# Designing a minibinder for a Streptomyces DUF6303 family protein

Target sequence: MEIKHDGTPYYAALVCSGTFGEPAAWTLHIVDEDGVMSEALFQWPCCSVPVPLLDRYDALAVIGFAPVTGGVEAWSWNECSREGAGSYFIATARVRPLRADELSAATGPTLKRLGM

Starting binder: SLIYFLAGKLGGQIVSPFIRPVDGKLKMTAKVKDEKGNITPYVIIVEAKYDKEFKKDVFIATIYREGEKEPEKIIYFDENIKELKVIDYKSKNQ

Here is the predicted structure of the unmutated complex.
């Protein structure tokens, strides 16, 4: 996915789905202006609860994005059906590419919070 | 951002990143596209540890071409994503 820094709207998608015999996992994706979802860009393996808000923002910063609006209210939660399979959860929020002045300042503290 | 920093060090644009925490480190698989359109797949392990030379915690990215057991490059950087040290294992051609 090519990232445009011209005000193009993006959404983050946080998806939870389980695989038989394995713990649940959450994956983070970016959705472009045409509604096309990227491949998984970040994963929290072995996680059965919703990813905490700050951890979502940390992962977004690592992949080069920031939330447009902070807080839990920015995330829209949906339960979705998969054809021929069970349901999964998806949460979406409006995001934007990091500005040039945010690229270095946003990453160091973020890496520490991600358990490094 | 970590993605932009690593892309610059690898001479291209990261087009297919996938990042996950593993054993207290970040593991990334990524494809890097250069200006000529060549795509090289990498595995990158990022960790934090104390470094006696710099007298502080630093971040270390160890970069492998996919399928290789030896690193191609190791990059030390600080909390502001500033390069501190680079070790390049690239073999000489011919």
């Amino acid at each position: 996915m090519e990232i445009k820094h011209d005000g193009t709207p993006y959404y983050a998608a946080l998806v939870c789905s389980g695989t038989f015999g394995e713990p649940a996992a959450w994956t983070l994706h970016i959705v472009d202006e045409d509604g096309v979802m990227s491949e998984a860009l970040f994963q929290w393996p072995c996680c059965s609860v919703p990813v905490p808000l700050l951890d979502r923002y940390d992962a977004l910063a690592v992949i080069g994005f920031a939330p447009v609006t902070g807080g839990v209210e920015a995330w829209s939660w949906n339960e979705c059906s998969r054809e021929g399979a069970g349901s999964y959860f998806i949460a979406t929020a409006r995001v934007r590419p990091l500005r040039a002045d945010e690229l270095s300042a946003a990453t160091g503290p973020t890496l520490k919070r991600l358990g490094m | 951002s970590l993605i932009y920093f690593l892309a610059g060090k690898l001479g291209g644009q990261i087009v297919s990143p996938f990042i996950r925490p593993v054993d207290g480190k970040l593991k990334m698989t990524a494809k890097v596209k250069d200006e000529k359109g060549n795509i090289t797949p990498y595995v990158i392990i990022v960790e934090a540890k104390y470094d006696k030379e710099f007298k502080k915690d630093v971040f270390i990215a160890t970069i492998y071409r996919e399928g290789e057991k030896e690193p191609e490059k190791i990059i030390y950087f600080d909390e502001n994503i500033k390069e501190l040290k680079v070790i390049d294992y690239k073999s000489k051609n011919q």

The structures and effects described here are computed, and none has been verified by measurement.

## The binder's sheet and the target's C-terminal end

What does F77Y, which adds a hydroxyl to a ring on the binder's fifth strand, do to the starting design?

Result: It underperforms in silico, so F77 stays. The phenylalanine rests against target L111, whereas the mutant cannot be placed reliably on the target. A hydroxyl may be poorly accommodated beside this nonpolar side chain.

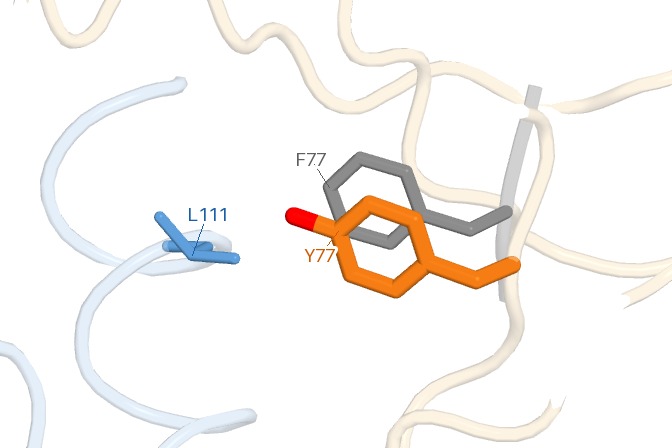
F77Y beside target L111, with the old side chain gray, the new one orange and target residues blue. Only one of the repeated predictions is pictured each time, with dashes for its possible hydrogen bonds; the text follows the consensus of the predictions, so the two can differ.

How does the binder respond to Q13E + V15I in a loop, joined by V46M + A48Q on strand 3?

Result: Predicted affinity rises, and this becomes the best design so far. Binder positions 13 and 15 make no steady contact before or after. M46 lies against target M116 as the valine did, while the longer Q48 grazes target K112 as well as M116. Binder F18 also gains contact with target F42. No single substitution can be credited.

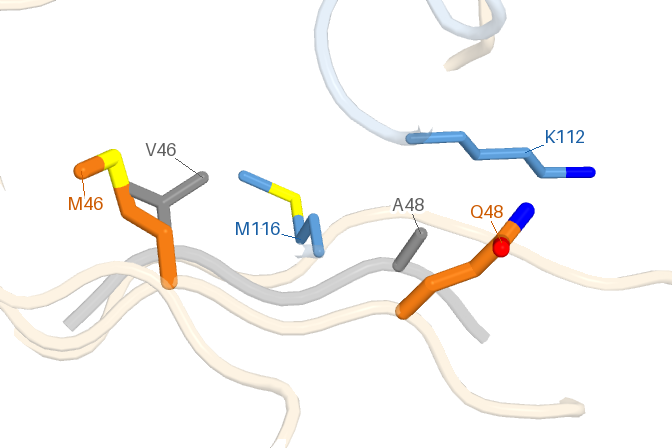
A48Q and V46M with target K112 and M116.

What follows when L26E + F59V + I81N alter strand 2, strand 4 and a loop?

Result: The calculation strongly disfavors the mutant, and it is dropped. Binder L26 had covered target L114, G115 and M116; glutamate keeps L114 and forms a salt bridge with target R113. V59 loses target G108 and M116, and N81 only skims the surface. The binder shifts, breaking the backbone hydrogen bond from its E79 to target G108. A salt bridge seems a poor trade for so much nonpolar contact.

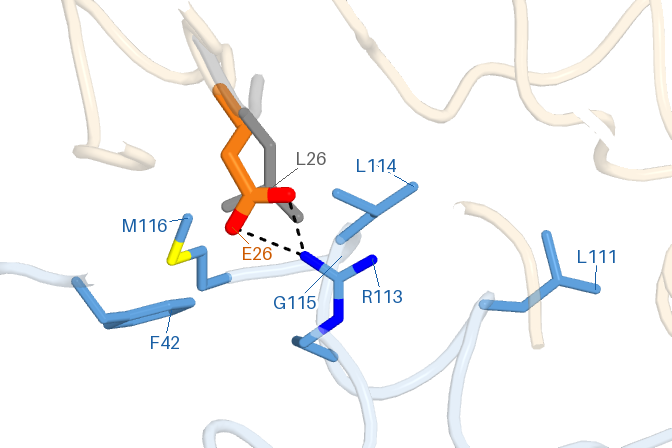
L26E among target F42, L111, R113, L114, G115 and M116.

## The paired strand and its surroundings

Does R20K, exchanging one positive side chain for another on strand 1, matter?

Result: It is predicted to be harmful, and arginine stays. Lysine actually sits more closely against target Q43 than arginine did, so the contacts do not explain the loss.

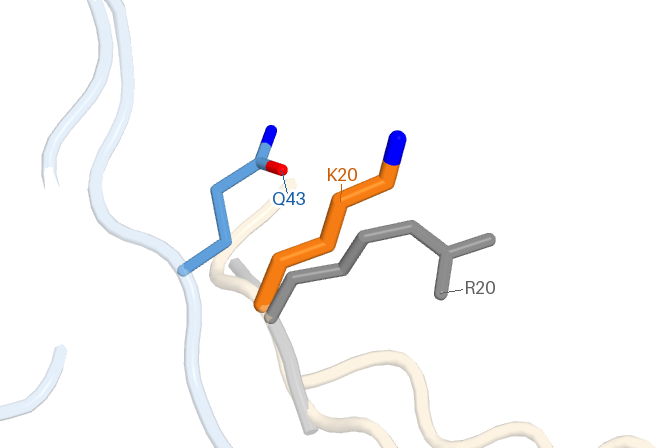
R20K next to target Q43.

What about F18H, a smaller and more polar ring on the same strand?

Result: This is computed to be unfavorable and is not kept. Binder F18 spreads over target A40, L41, F42 and Q43. Histidine hydrogen-bonds to Q43 and the backbone of A40, but gives up the nonpolar contacts with A40, L41 and F42. The new bonds probably cannot repay that loss, since polar groups must shed water to form them.

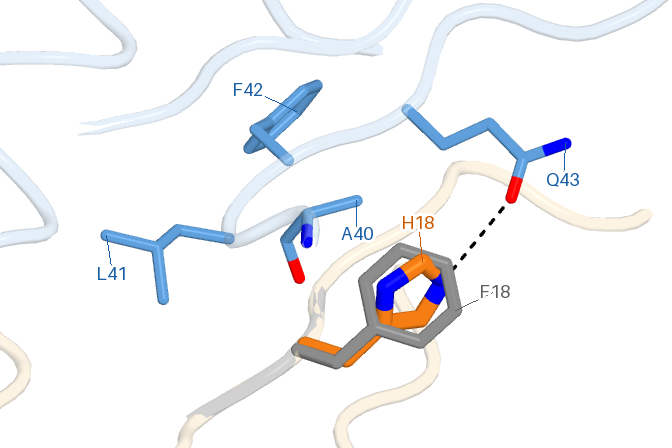
F18H against target A40, L41, F42 and Q43.

How does L2I + L26P + I81G, spanning the first helix, strand 2 and a loop, compare with the best design so far?

Result: It underperforms in silico and is set aside. Binder position 2 moves from target V62 to T107 and L111. P26 retains only target L114, G81 hardly reaches target T107, and binder M46 and F59 both leave target M116. Uncovering M116 may contribute, as may proline's inability to donate a backbone hydrogen bond within a strand.

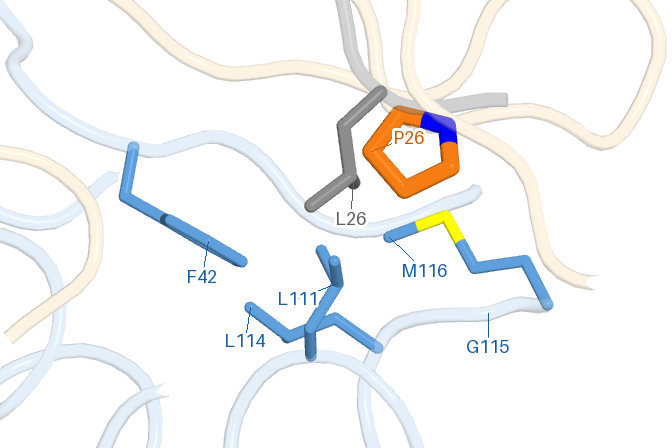
L26P with target F42, L111, L114, G115 and M116.

Where does F18L + K25T + I81M leave the design?

Result: Predicted affinity is essentially unchanged, and the best design so far stands. L18 keeps target A40, L41 and F42, losing only Q43. Binder position 25 grazes target G115 either way, and M81 trades target A106 and T107 for a light touch on L111. Unless the substitutions offset one another, position 18 appears to need nonpolar bulk more than aromaticity.

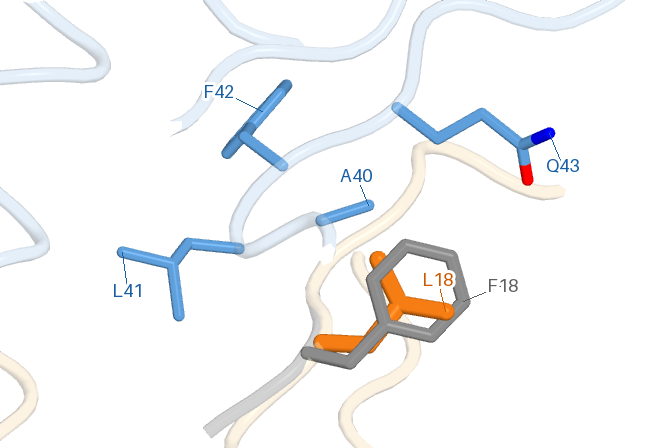
F18L beside target A40, L41, F42 and Q43.

What comes of Y4L + P17Y + K25L + E79D, which includes the loop residue just before strand 1?

Result: Predicted affinity falls sharply, and the mutant is discarded. L4 loses the tyrosine's contact with target L103. Y17 keeps target L41 and adds I63, L25 stays peripheral, and D79 preserves the backbone bond to target G108. Elsewhere, binder F18 leaves target F42 and binder M46 leaves target M116. Proline's rigidity may have helped position the strand, though this mutant cannot isolate that effect.

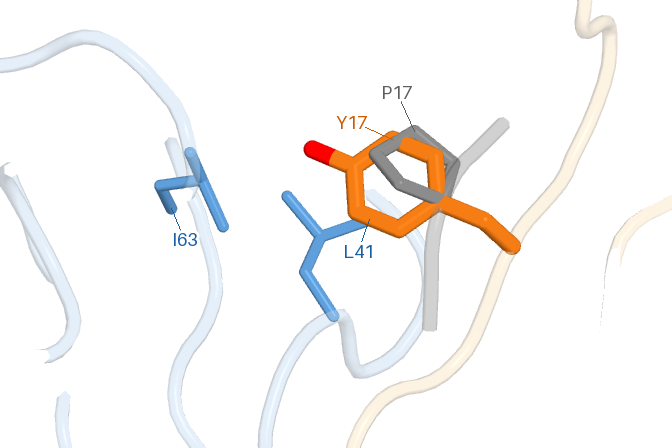
P17Y near target L41 and I63.

How does the interface take I3F + I19F + R20Q + F77V, with two rings added and one removed?

Result: The calculation disfavors the set, so none of it is retained. F19 keeps the backbone hydrogen bonds to target L41 and Q43 that pair the two proteins' strands, and its ring reaches beyond target F42 to V62 and I63. Q20 hydrogen-bonds to target Q43. However, the binder shifts, its residues 1 and 3 lose backbone bonds to target L103 and V62 respectively, and V77 falls short of target L111. The added bulk may fit only at the expense of other contacts.

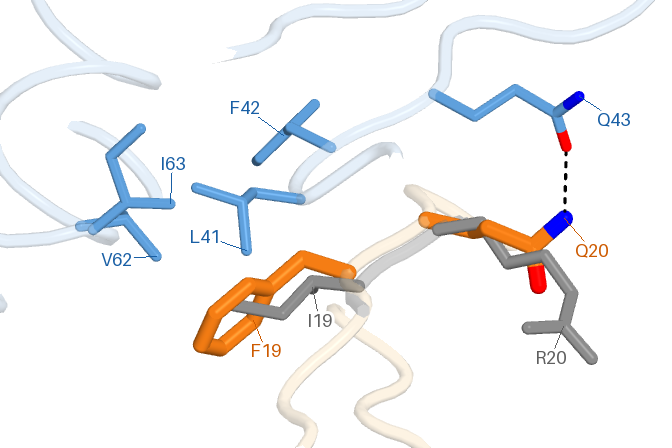
I19F and R20Q with target L41, F42, Q43, V62 and I63.

## The first helix and the loop at position 79

What happens when L2K + P17V + Q48Y + E79D brings, among other things, a charge into the first helix?

Result: The mutant is computed to be highly unfavorable and is dropped. No dependable complex emerges, so its contacts are unknown. Binder L2 had leaned on target V62 and binder P17 on target L41. Lysine in a nonpolar site and the loss of proline are both plausible causes.

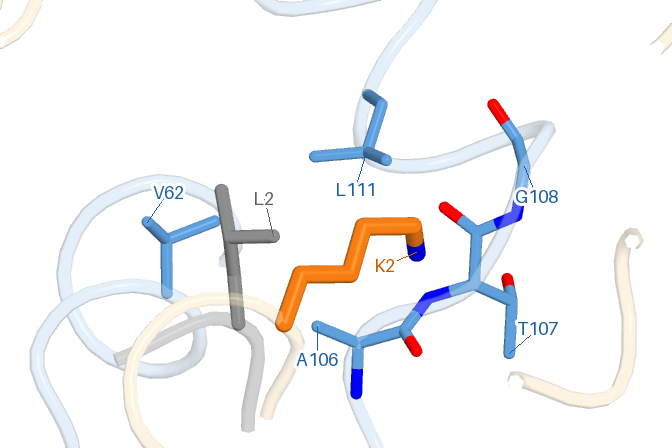
L2K laid onto the earlier design's pose, with target V62, A106, T107, G108 and L111.

And what of S1L + Y4T + E79D, at the binder's N-terminal end and in the same distant loop?

Result: It outperforms the best design so far in silico and takes its place. L1 brushes target L103 and A106, replacing serine's backbone bond to L103, and T4 makes no steady contact. The shorter D79 keeps the backbone bond to target G108 and adds contact with P109. Binder L2 moves from target V62 to L111, which binder L26 also gains and binder F59 loses. This rearrangement may matter more than any one substitution; E79D also appeared in two unfavorable mutants.

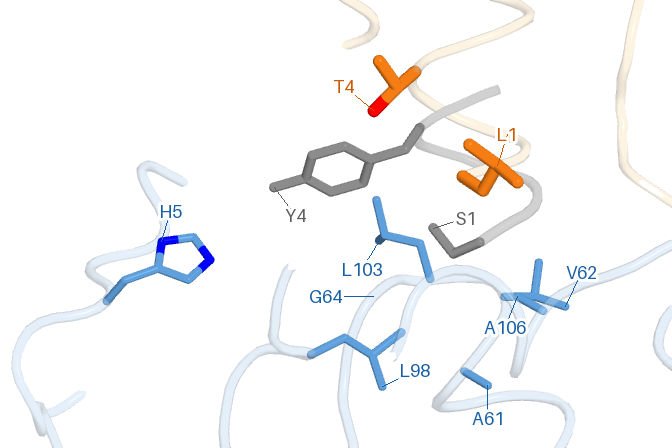
S1L and Y4T near target H5, A61, V62, G64, L98, L103 and A106.

## Strand 1, its neighbors and the N-terminus

How does I19K + P21I + E47L + D79S, with two substitutions in the pairing strand, fare?

Result: It is predicted to be very harmful and goes no further. The model cannot settle on a bound arrangement. Binder I19 and P21 had both rested on target F42, with P21 also meeting target P45. Lysine could in principle keep the backbone bonds, but a charge against that phenylalanine is probably costly. The other substitutions may share responsibility.

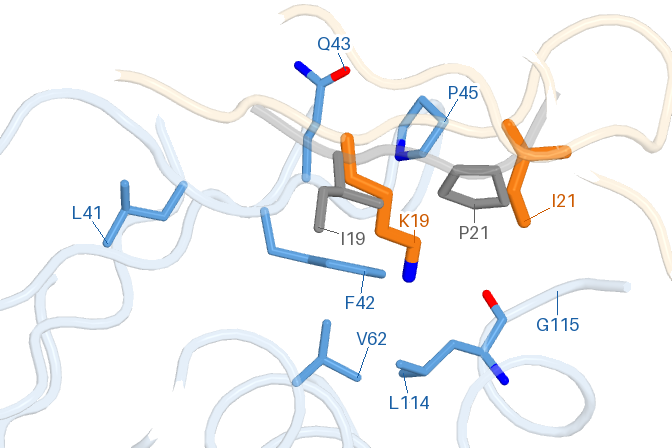
I19K and P21I laid onto the earlier design's pose, with target L41, F42, Q43, P45, V62, L114 and G115.

What is the effect of F18E + E47D + F59M + F77Y, spread over four strands?

Result: Predicted affinity drops steeply, and the mutant is rejected. Its position on the target is unresolved. It replaces the binder rings that met target A40 through Q43 (F18), G108 and M116 (F59), and L111 (F77). F77Y was unfavorable alone, and a charge at 18 probably suits that largely nonpolar patch poorly.

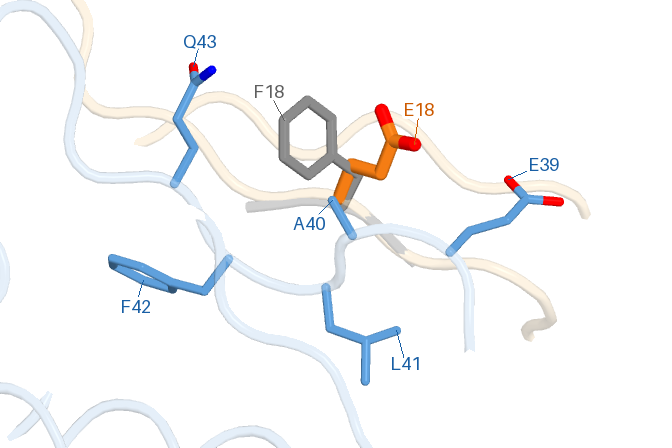
F18E laid onto the earlier design's pose, with target E39, A40, L41, F42 and Q43.

What does R20K + L26S + M46I do across strands 1 to 3?

Result: It underperforms badly in silico and is not carried forward. No trustworthy placement is found. Binder L26 had bridged target L111, L114 and M116, a nonpolar span that small, polar serine is unlikely to fill. R20K was already unfavorable alone, so serine cannot take all the blame.

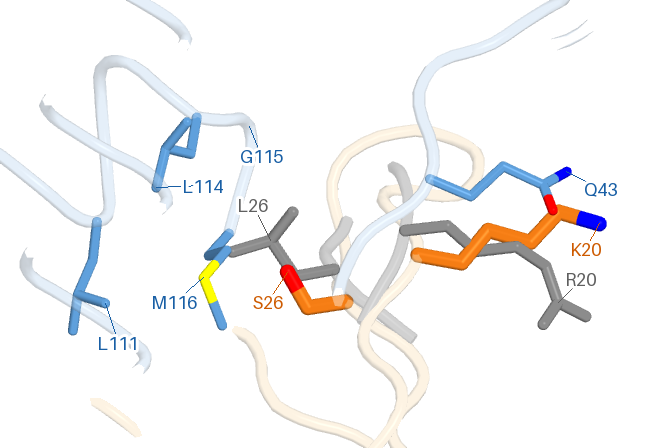
L26S and R20K with target Q43, L111, L114, G115 and M116.

How do the modest chemical changes of I3L + F18Y + K25T play out?

Result: The calculation disfavors them, leaving the best design so far in place. L3 and T25 make only glancing contacts, much like the residues they replace. Y18 hydrogen-bonds to target Q43 and keeps A40 and L41, but loses F42. Histidine made a similar trade, which suggests that contact with F42 is worth more here than a bond to Q43.

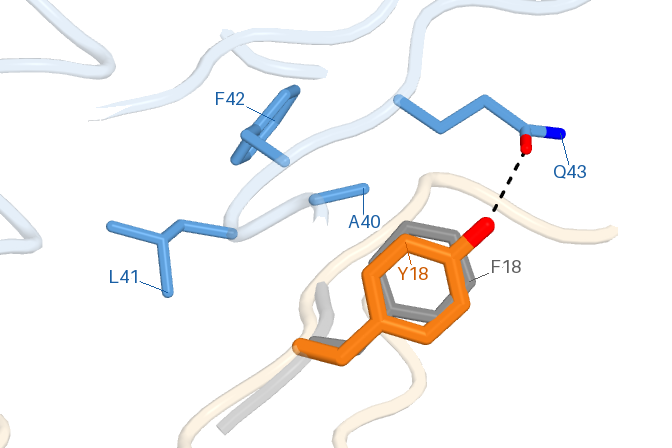
F18Y against target A40, L41, F42 and Q43.

What does P21A, opening the proline ring in strand 1, change?

Result: It is computed to be strongly unfavorable, so proline stays. Alanine still touches target F42, and its free backbone NH permits a new hydrogen bond with target Q43. It loses target P45, although binder V22 picks that up. The contacts hardly explain so large a fall; proline's fit or its restraint on the backbone may be what counts.

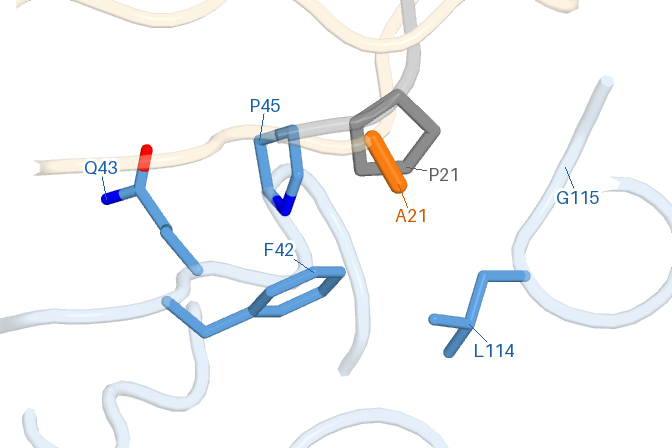
P21A with target F42, Q43, P45, L114 and G115.

What happens with L1M, a longer, unbranched side chain at the N-terminus?

Result: The calculation favors it, and it becomes the best design so far. Leucine only brushed target L103 and A106, whereas methionine settles against target G64 and L103. Its reach and flexibility probably let it fit this site more closely.

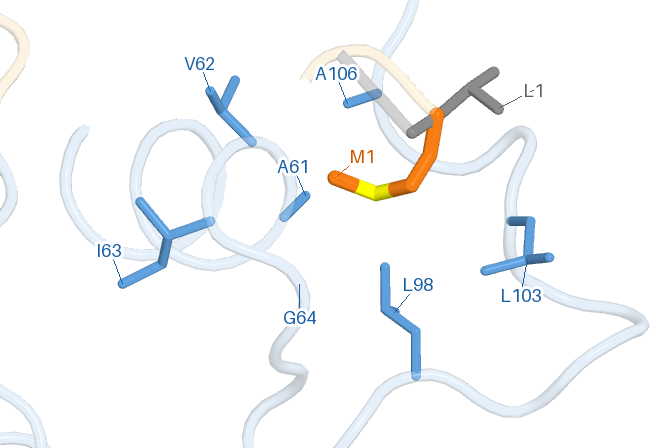
L1M among target A61, V62, I63, G64, L98, L103 and A106.

## What this target wants

The best design overall carries S1M + Y4T + Q13E + V15I + V46M + A48Q + E79D. It far outperforms the starting design in silico, and its interface is modelled with confidence.

Final binder: MLITFLAGKLGGEIISPFIRPVDGKLKMTAKVKDEKGNITPYVIIMEQKYDKEFKKDVFIATIYREGEKEPEKIIYFDDNIKELKVIDYKSKNQ

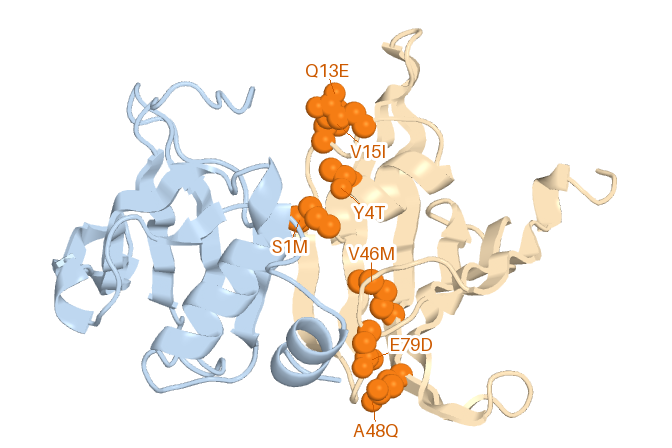
The final complex, with the target pale blue, the binder pale orange and side chains that differ from the start as orange spheres.

The predictions favor a binder strand that pairs with target L41 and Q43 through the backbone of I19, with nonpolar side chains gathered around target F42. On the binder, that means phenylalanine or perhaps leucine at 18, isoleucine at 19 and proline at 21, with arginine preferred to lysine at 20. P17 is worth keeping, though it was never changed alone.

At the target's C-terminal end, the predictions favor nonpolar cover for L111, L114 and M116, supplied by binder L2, L26, F59 and F77. Around this patch, binder D79 holds a backbone bond to target G108, binder Q48 hydrogen-bonds to target K112, and binder I81 meets target T107. Binder position 1 does best with flexible, nonpolar methionine beside target G64 and L103.

The calculations argue against polar or charged residues at binder position 18, tyrosine at 77, alanine at 21 and, on evidence from combined substitutions only, replacing L26 or putting lysine at 2 or 19. Above all, they disfavor giving up close nonpolar contact to gain a hydrogen bond or salt bridge.